# Fitting a Minibinder to a Bacterial NIPSNAP Domain

How can a small protein satisfy a surface where aromatic and aliphatic side chains lie beside charges and amides? Covering nonpolar groups releases water, but covering polar groups removes hydrogen bonds that must be replaced. A site on a bacterial NIPSNAP domain-containing protein poses this problem for a 94-residue minibinder.

Target sequence: MIYELRTYQMKMGEIPQYLAIAENKLLPALSEHGLNPVGFWTTDIGTLNEVVHLWAYQDLNERQEKWSKWAEDPRRPEFLKELSRIIISQSNKILSPVAFSGLR

Starting binder sequence: SVTMKDIEELAALVRKLAKMAEEAETEEQFAEGAKYAREVSKGLAKAASETQKDLDAAEPGSEEALANEDKLFQLRSLYNISEQLLLFFDPFNF

The two are predicted to dock like this:
Amino acid sequence: MIYELRTYQMKMGEIPQYLAIAENKLLPALSEHGLNPVGFWTTDIGTLNEVVHLWAYQDLNERQEKWSKWAEDPRRPEFLKELSRIIISQSNKILSPVAFSGLR
Amino acid sequence: SVTMKDIEELAALVRKLAKMAEEAETEEQFAEGAKYAREVSKGLAKAASETQKDLDAAEPGSEEALANEDKLFQLRSLYNISEQLLLFFDPFNF
Repeated sequence: MIYELRTYQMKMGEIPQYLAIAENKLLPALSEHGLNPVGFWTTDIGTLNEVVHLWAYQDLNERQEKWSKWAEDPRRPEFLKELSRIIISQSNKILSPVAFSGLR
Repeated sequence: SVTMKDIEELAALVRKLAKMAEEAETEEQFAEGAKYAREVSKGLAKAASETQKDLDAAEPGSEEALANEDKLFQLRSLYNISEQLLLFFDPFNF
């Protein structure tokens, strides 16, 4: 298994709108492509206006296949339009678990 | 099995993708670049998966294992470059 940690910086006050879009529209659509996060968090203490999600894949091939199918989904352009107004930046890390990790 | 020639061909595709990024100006060129970047990343991800299988089947510490570890390092480095170029063409991952 490999993991992807995605970190998003939101405009001040926009986390509730991001969470509503994610819960009601974006995550159901991603789930149709087999994309379901292991975890989905807001950062309560630390960096303000931040959302973090964790994804799991068998390998890079699975990650690429699922996200490429999503990239061709006709619903994606409207999500990008909505999200581009509220997300300042994003970053990611592709992670390999070590032998003693609970997630392997 | 993924050969060093296969990796060189994938590296050439990444160099072409980088050139497309230097030259892109229009929305259509950015959309084309994003589509091409996803295809290059798909080839790299597939090659990395095949090479991981070969590594897993090899005797630990053997010449085969070391060769496949080196191939994986190169493929993952190319994949990272391709994914960064994708973010240049399509900066929103949702």

The binder's second and third helices meet the target around Leu60 and Gln64, while its C-terminal loop reaches toward target Tyr8 and Leu83. Each mutant is compared with the reference, the best design so far. All structures and outcomes here are computed, with no experimental measurement behind them.

## The helical face and the terminal loop

The binder mutation Lys42→Asn, in helix 2, leaves predicted affinity about the same. Lysine only grazes target Gln64, whereas asparagine hydrogen-bonds to it. The new bond may merely replace one to water, and the starting design remains the reference.

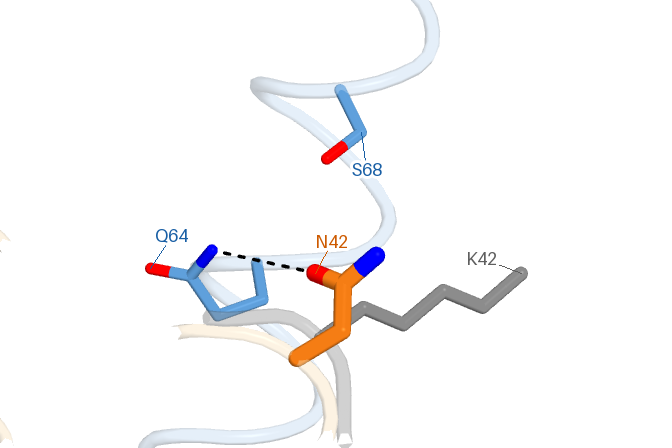
Lys42→Asn near target Gln64 and Ser68, with the old side chain gray, the new one orange and target residues blue. Only one of the repeated predictions is pictured each time, with dashes for its possible hydrogen bonds; only those that persist from model to model count as bonds in the text.

At the binder's C-terminus, Phe94→Met is predicted to be tolerated, but is not kept. Both side chains touch target Tyr8 and Leu83, and methionine exchanges Trp67 for Leu26. In this background, a flexible nonpolar chain appears able to stand in for the ring.

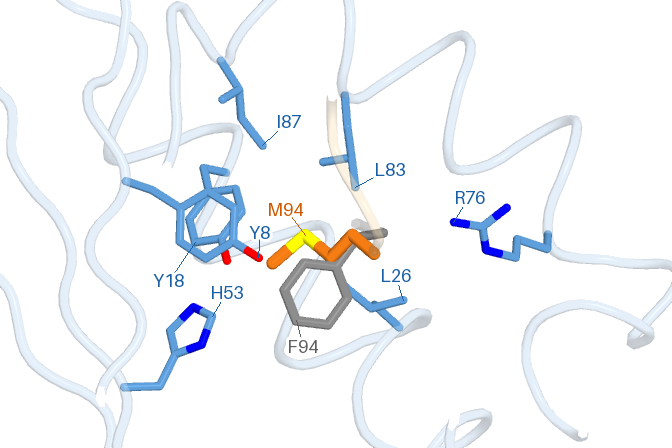
Phe94→Met among target Tyr8, Leu26 and Leu83.

Phe92→His, in the same loop, comes out level in the prediction and is set aside. Histidine still lies against target Ser84 but loses the backbone hydrogen bond to Arg76. The tie suggests that the phenyl ring contributes little here.

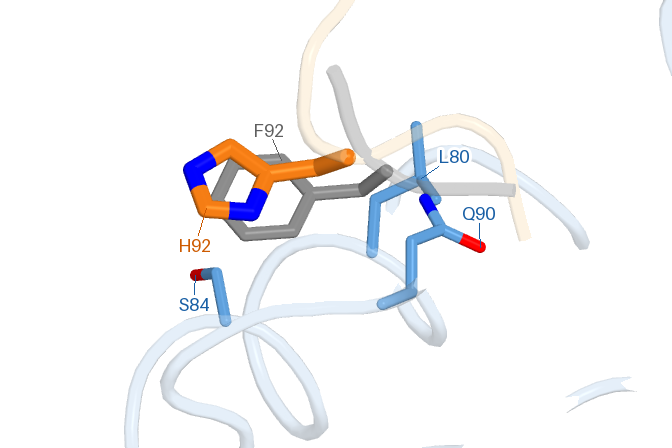
Phe92→His beside target Leu80, Ser84 and Gln90.

Predicted affinity holds steady with Pro91→Gln, so proline stays. Either loop residue only brushes target Gln90, and the loss of binder Phe92's backbone bond to target Arg76 carries no evident cost.

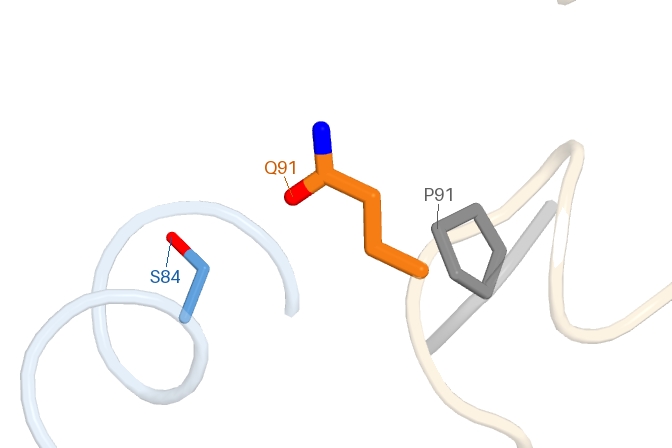
Pro91→Gln near target Ser84.

Arg76→Glu, in the binder's third helix, is predicted to be neutral and is not adopted. Neither side chain makes a lasting contact with the target, which probably explains why reversing the charge matters so little.

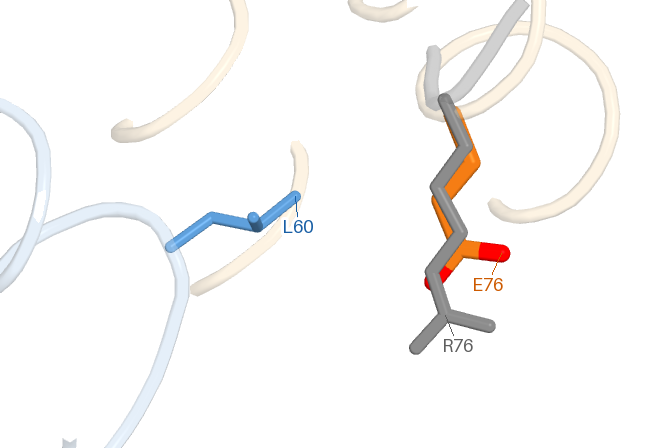
Binder Arg76→Glu near target Leu60.

With Ala45→Gly, in helix 2, predicted affinity falls. Alanine rests against target Leu60, but the mutant cannot be placed reliably, so its contacts are unknown. Losing the methyl group or loosening the helix could be responsible.

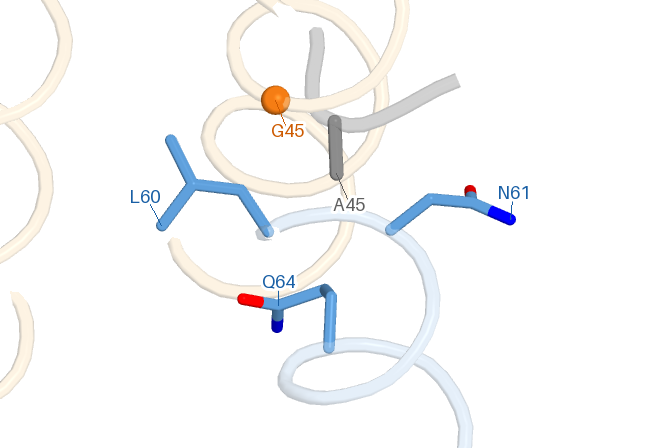
Ala45→Gly beside target Leu60, Asn61 and Gln64.

Back in the loop, Phe92→Ile raises predicted affinity sharply and becomes the reference. Where phenylalanine leans on target Ser84, isoleucine also reaches Leu80, Leu83 and Ile87, and binder Phe94 gains contact with target Tyr18. A compact, branched chain seems to fit this aliphatic patch better than either flat ring.

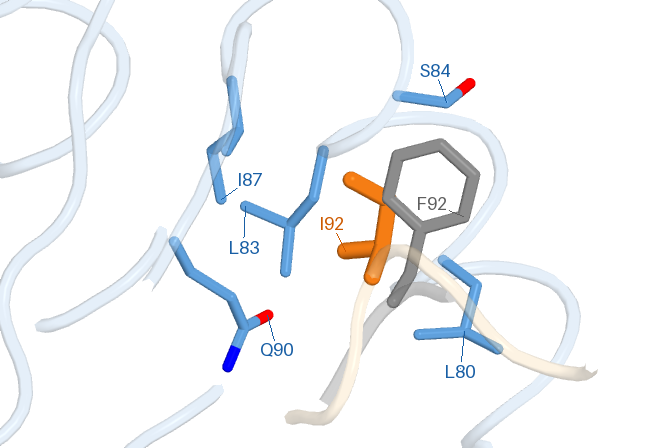
Phe92→Ile among target Leu80, Leu83, Ser84 and Ile87.

Ser41→Gly, in helix 2, comes out ahead in the prediction and is carried forward. Neither residue does more than skim target Gln64, but binder Arg38 gains a backbone hydrogen bond to Gln64 and contact with target Ser68, while some other contacts lapse. Removing the side chain may let the helix settle closer.

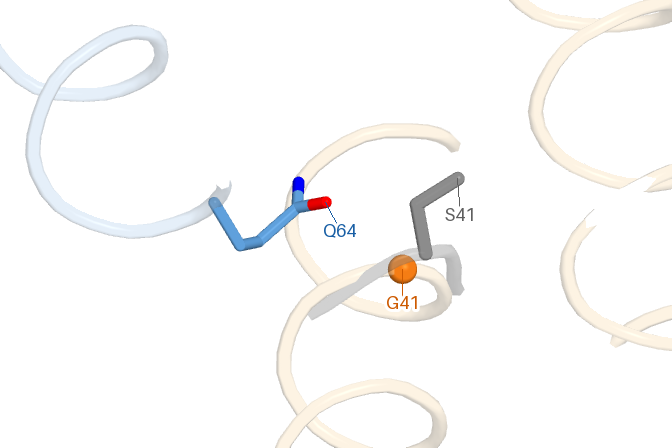
Ser41→Gly opposite target Gln64.

## Around target Tyr8 and Gln64

Applied to a reference carrying Ile92 and Gly41, Phe94→Met lowers predicted affinity. The ring now nestles among target Tyr8, Leu26, Leu30, His53, Trp67 and Leu83, of which methionine retains only Tyr8, Leu26 and Leu83. A mutation tolerated earlier can thus become costly, presumably because the ring is now better seated.

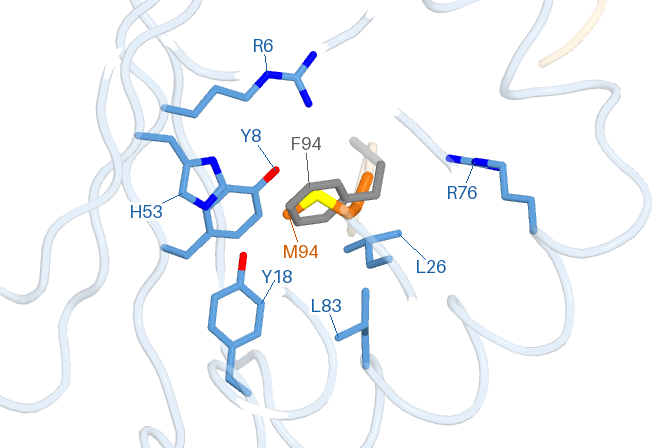
Phe94→Met among target Tyr8, Leu26, His53 and Leu83.

Next door, Asn93→Ala is predicted to be severely damaging. Asparagine lies against target Tyr8 and Gln90, hydrogen-bonds to Tyr8, and makes backbone bonds to Arg6 and Gln90. Alanine keeps only the Arg6 bond, suggesting that the amide side chain fastens the loop to the target's strands.

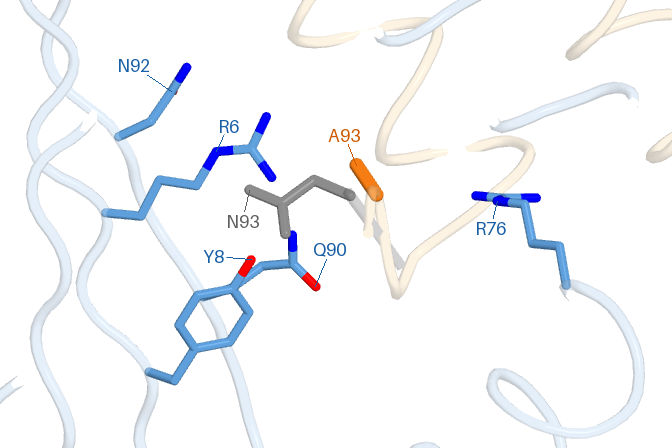
Asn93→Ala beside target Arg6, Tyr8 and Gln90.

Predicted affinity decreases steeply with Gly41→Thr. Threonine adds a hydrogen bond to target Gln64, which glycine hardly meets, but binder Arg38 loses its hold on target Gln64 and Ser68. Glycine's lead over both serine and threonine suggests that room matters more here than a hydroxyl.

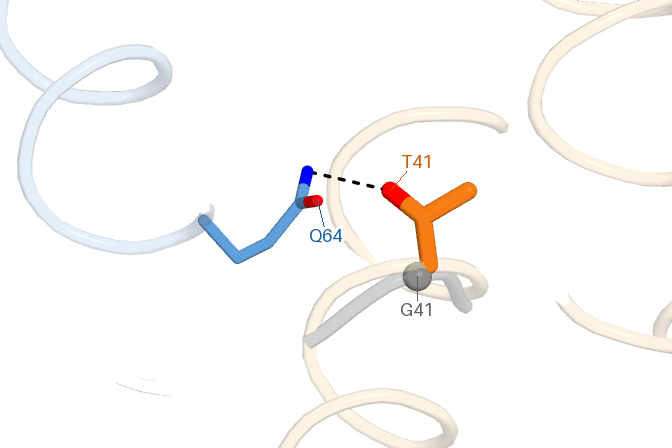
Gly41→Thr opposite target Gln64.

The Asn93→Thr mutant comes out far behind in the prediction. Threonine preserves the backbone bonds to target Arg6 and Gln90 and adds a hydrogen bond to Gln90, yet, like alanine, it loses Tyr8. Polarity alone seems insufficient without asparagine's shape and reach.

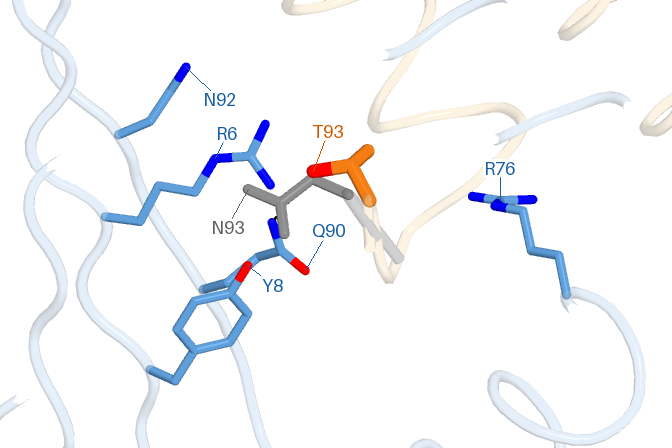
Asn93→Thr beside target Arg6, Tyr8 and Gln90.

Phe94→His brings a large fall in predicted affinity. Histidine stays in the pocket and hydrogen-bonds to target Tyr18, but gives up Leu30 and Trp67. Burying a polar ring probably costs more than that bond repays.

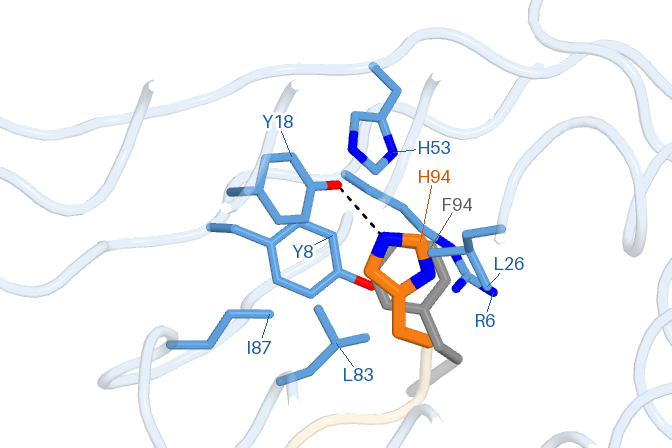
Phe94→His among target Tyr8, Tyr18, Leu26 and His53.

In helix 2, Arg38→Tyr is predicted to be damaging. Tyrosine removes a positive charge near target Arg76 and adds Trp67 to the contacts with Ser68 and Ala71, so the local changes do not explain the result. The cost may lie in the binder's loop, where Pro91 and Ile92 lose backbone bonds to the target.

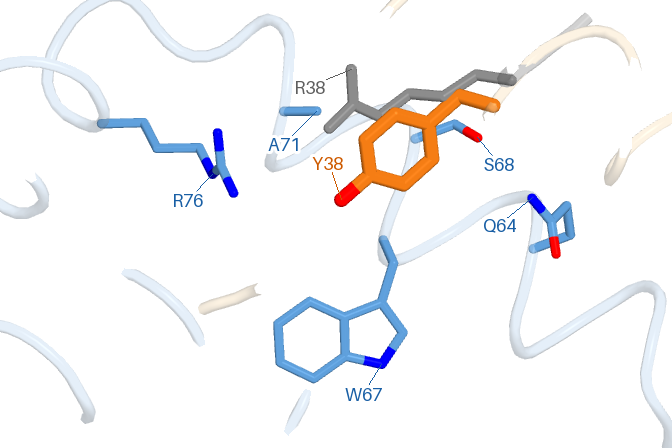
Arg38→Tyr near target Trp67, Ser68, Ala71 and Arg76.

Predicted affinity falls sharply with Ala45→Asn. Alanine fits against target Leu60 and Gln64; asparagine keeps the first contact and hydrogen-bonds to Gln64, while contacts shift as far away as the loop. Since glycine also trails, a methyl group appears to be the size this spot accommodates best.

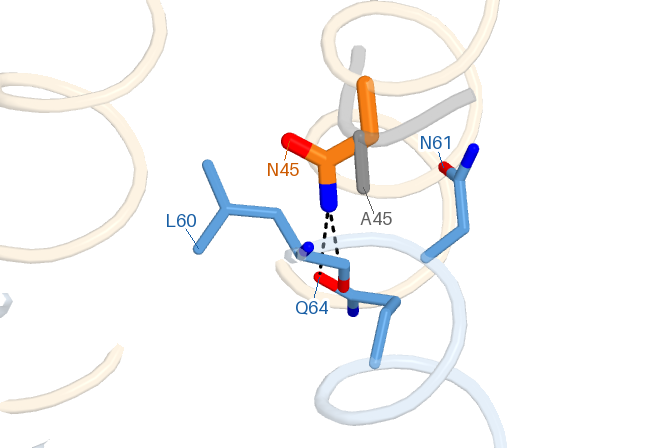
Ala45→Asn beside target Leu60, Asn61 and Gln64.

Phe94→Ser finishes far behind the reference in the prediction. Serine offers a hydrogen bond to target Tyr8 but none of the ring's nonpolar contacts, probably leaving the pocket largely unfilled.

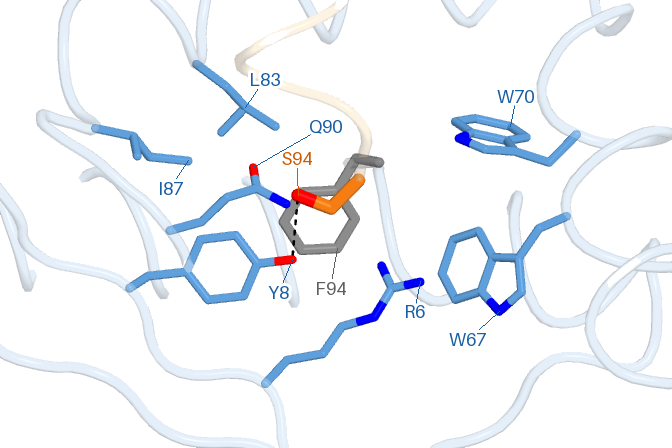
Phe94→Ser among target Tyr8, Trp67 and Leu83.

## The patches at target Leu60 and Leu80

Ser49→Val, in helix 2, is predicted to be advantageous and joins Gly41 and Ile92 in the reference. Serine touches target Asp59 and hydrogen-bonds to the backbone of Asn61. Valine instead spans Asp59, Leu60 and Asn61, while binder Lys46 gains a backbone bond to Asn61. Broader packing apparently comes without leaving that polar partner unmet.

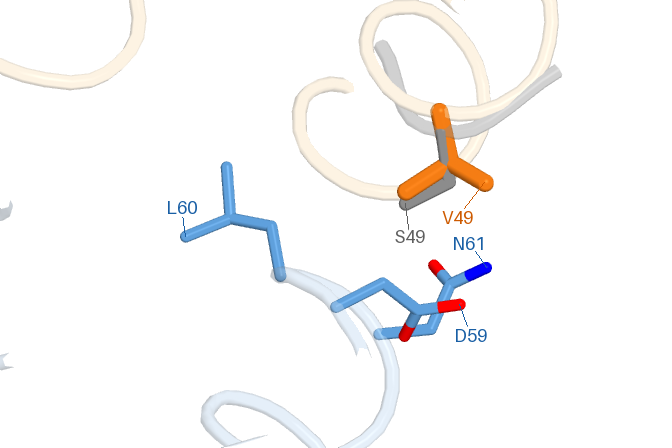
Ser49→Val beside target Asp59, Leu60 and Asn61.

With Ile92→Met, predicted affinity decreases. Methionine keeps target Leu80 and Ser84 but trades Leu83 for Ile87, and neighboring binder Asn93 loses its side-chain hold on target Tyr8. This position seems to select for shape as well as hydrophobicity.

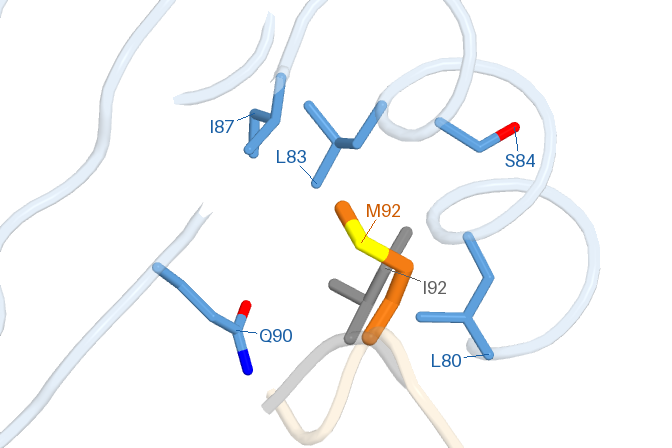
Ile92→Met among target Leu80, Leu83, Ser84 and Ile87.

The loop mutation Asp90→Trp is predicted to be highly damaging. It exchanges a salt bridge with target Arg76 for contact with Leu80, and binder Pro91 and Ile92 lose backbone bonds to the target. The charge pair probably helps position the loop.

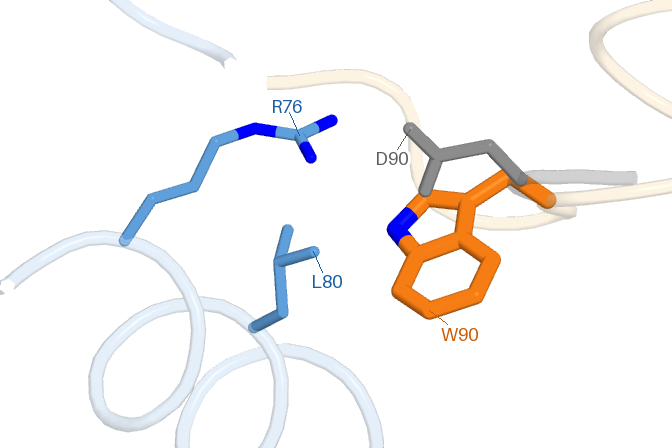
Asp90→Trp near target Arg76 and Leu80.

## The interface as a whole

The best design of the series combines Ser41→Gly, Ser49→Val and Phe92→Ile. It comes out far ahead of the start in the prediction, and its interface is modelled with confidence.

Final binder sequence: SVTMKDIEELAALVRKLAKMAEEAETEEQFAEGAKYAREVGKGLAKAAVETQKDLDAAEPGSEEALANEDKLFQLRSLYNISEQLLLFFDPINF

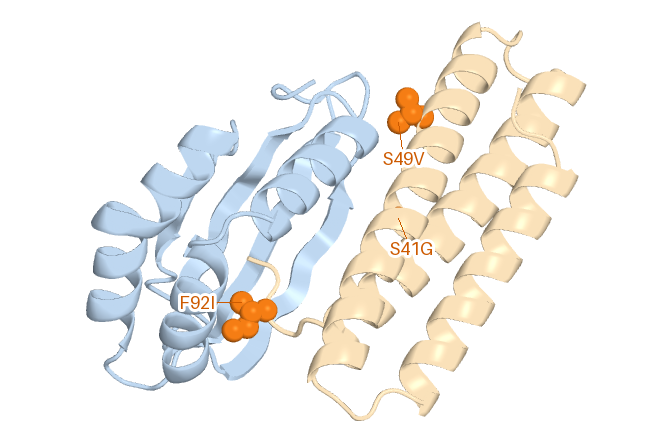
The final complex, with the target pale blue, the binder pale orange and side chains that differ from the start as orange spheres.

For this target, the predictions favor a binder loop with a distinct chemistry at each anchor: acidic Asp90 for target Arg76, branched aliphatic Ile92 for target Leu80 and Leu83, the amide of Asn93 for target Tyr8 and Gln90, and the nonpolar ring of Phe94 for the adjoining pocket.

Along helix 2, they favor a close fit, with glycine at 41, alanine at 45 and valine at 49, and they prefer arginine to tyrosine at 38. On helix 3, Tyr79 and Glu83 supply polar partners for target Arg63, although neither is varied here.

The changes to avoid, by these predictions, are polar residues at 94, rings or methionine at 92, loss of the amide at 93, and bulk in place of charge at 90. A new hydrogen bond to target Gln64 is also a poor bargain when it requires a larger side chain at 41 or 45.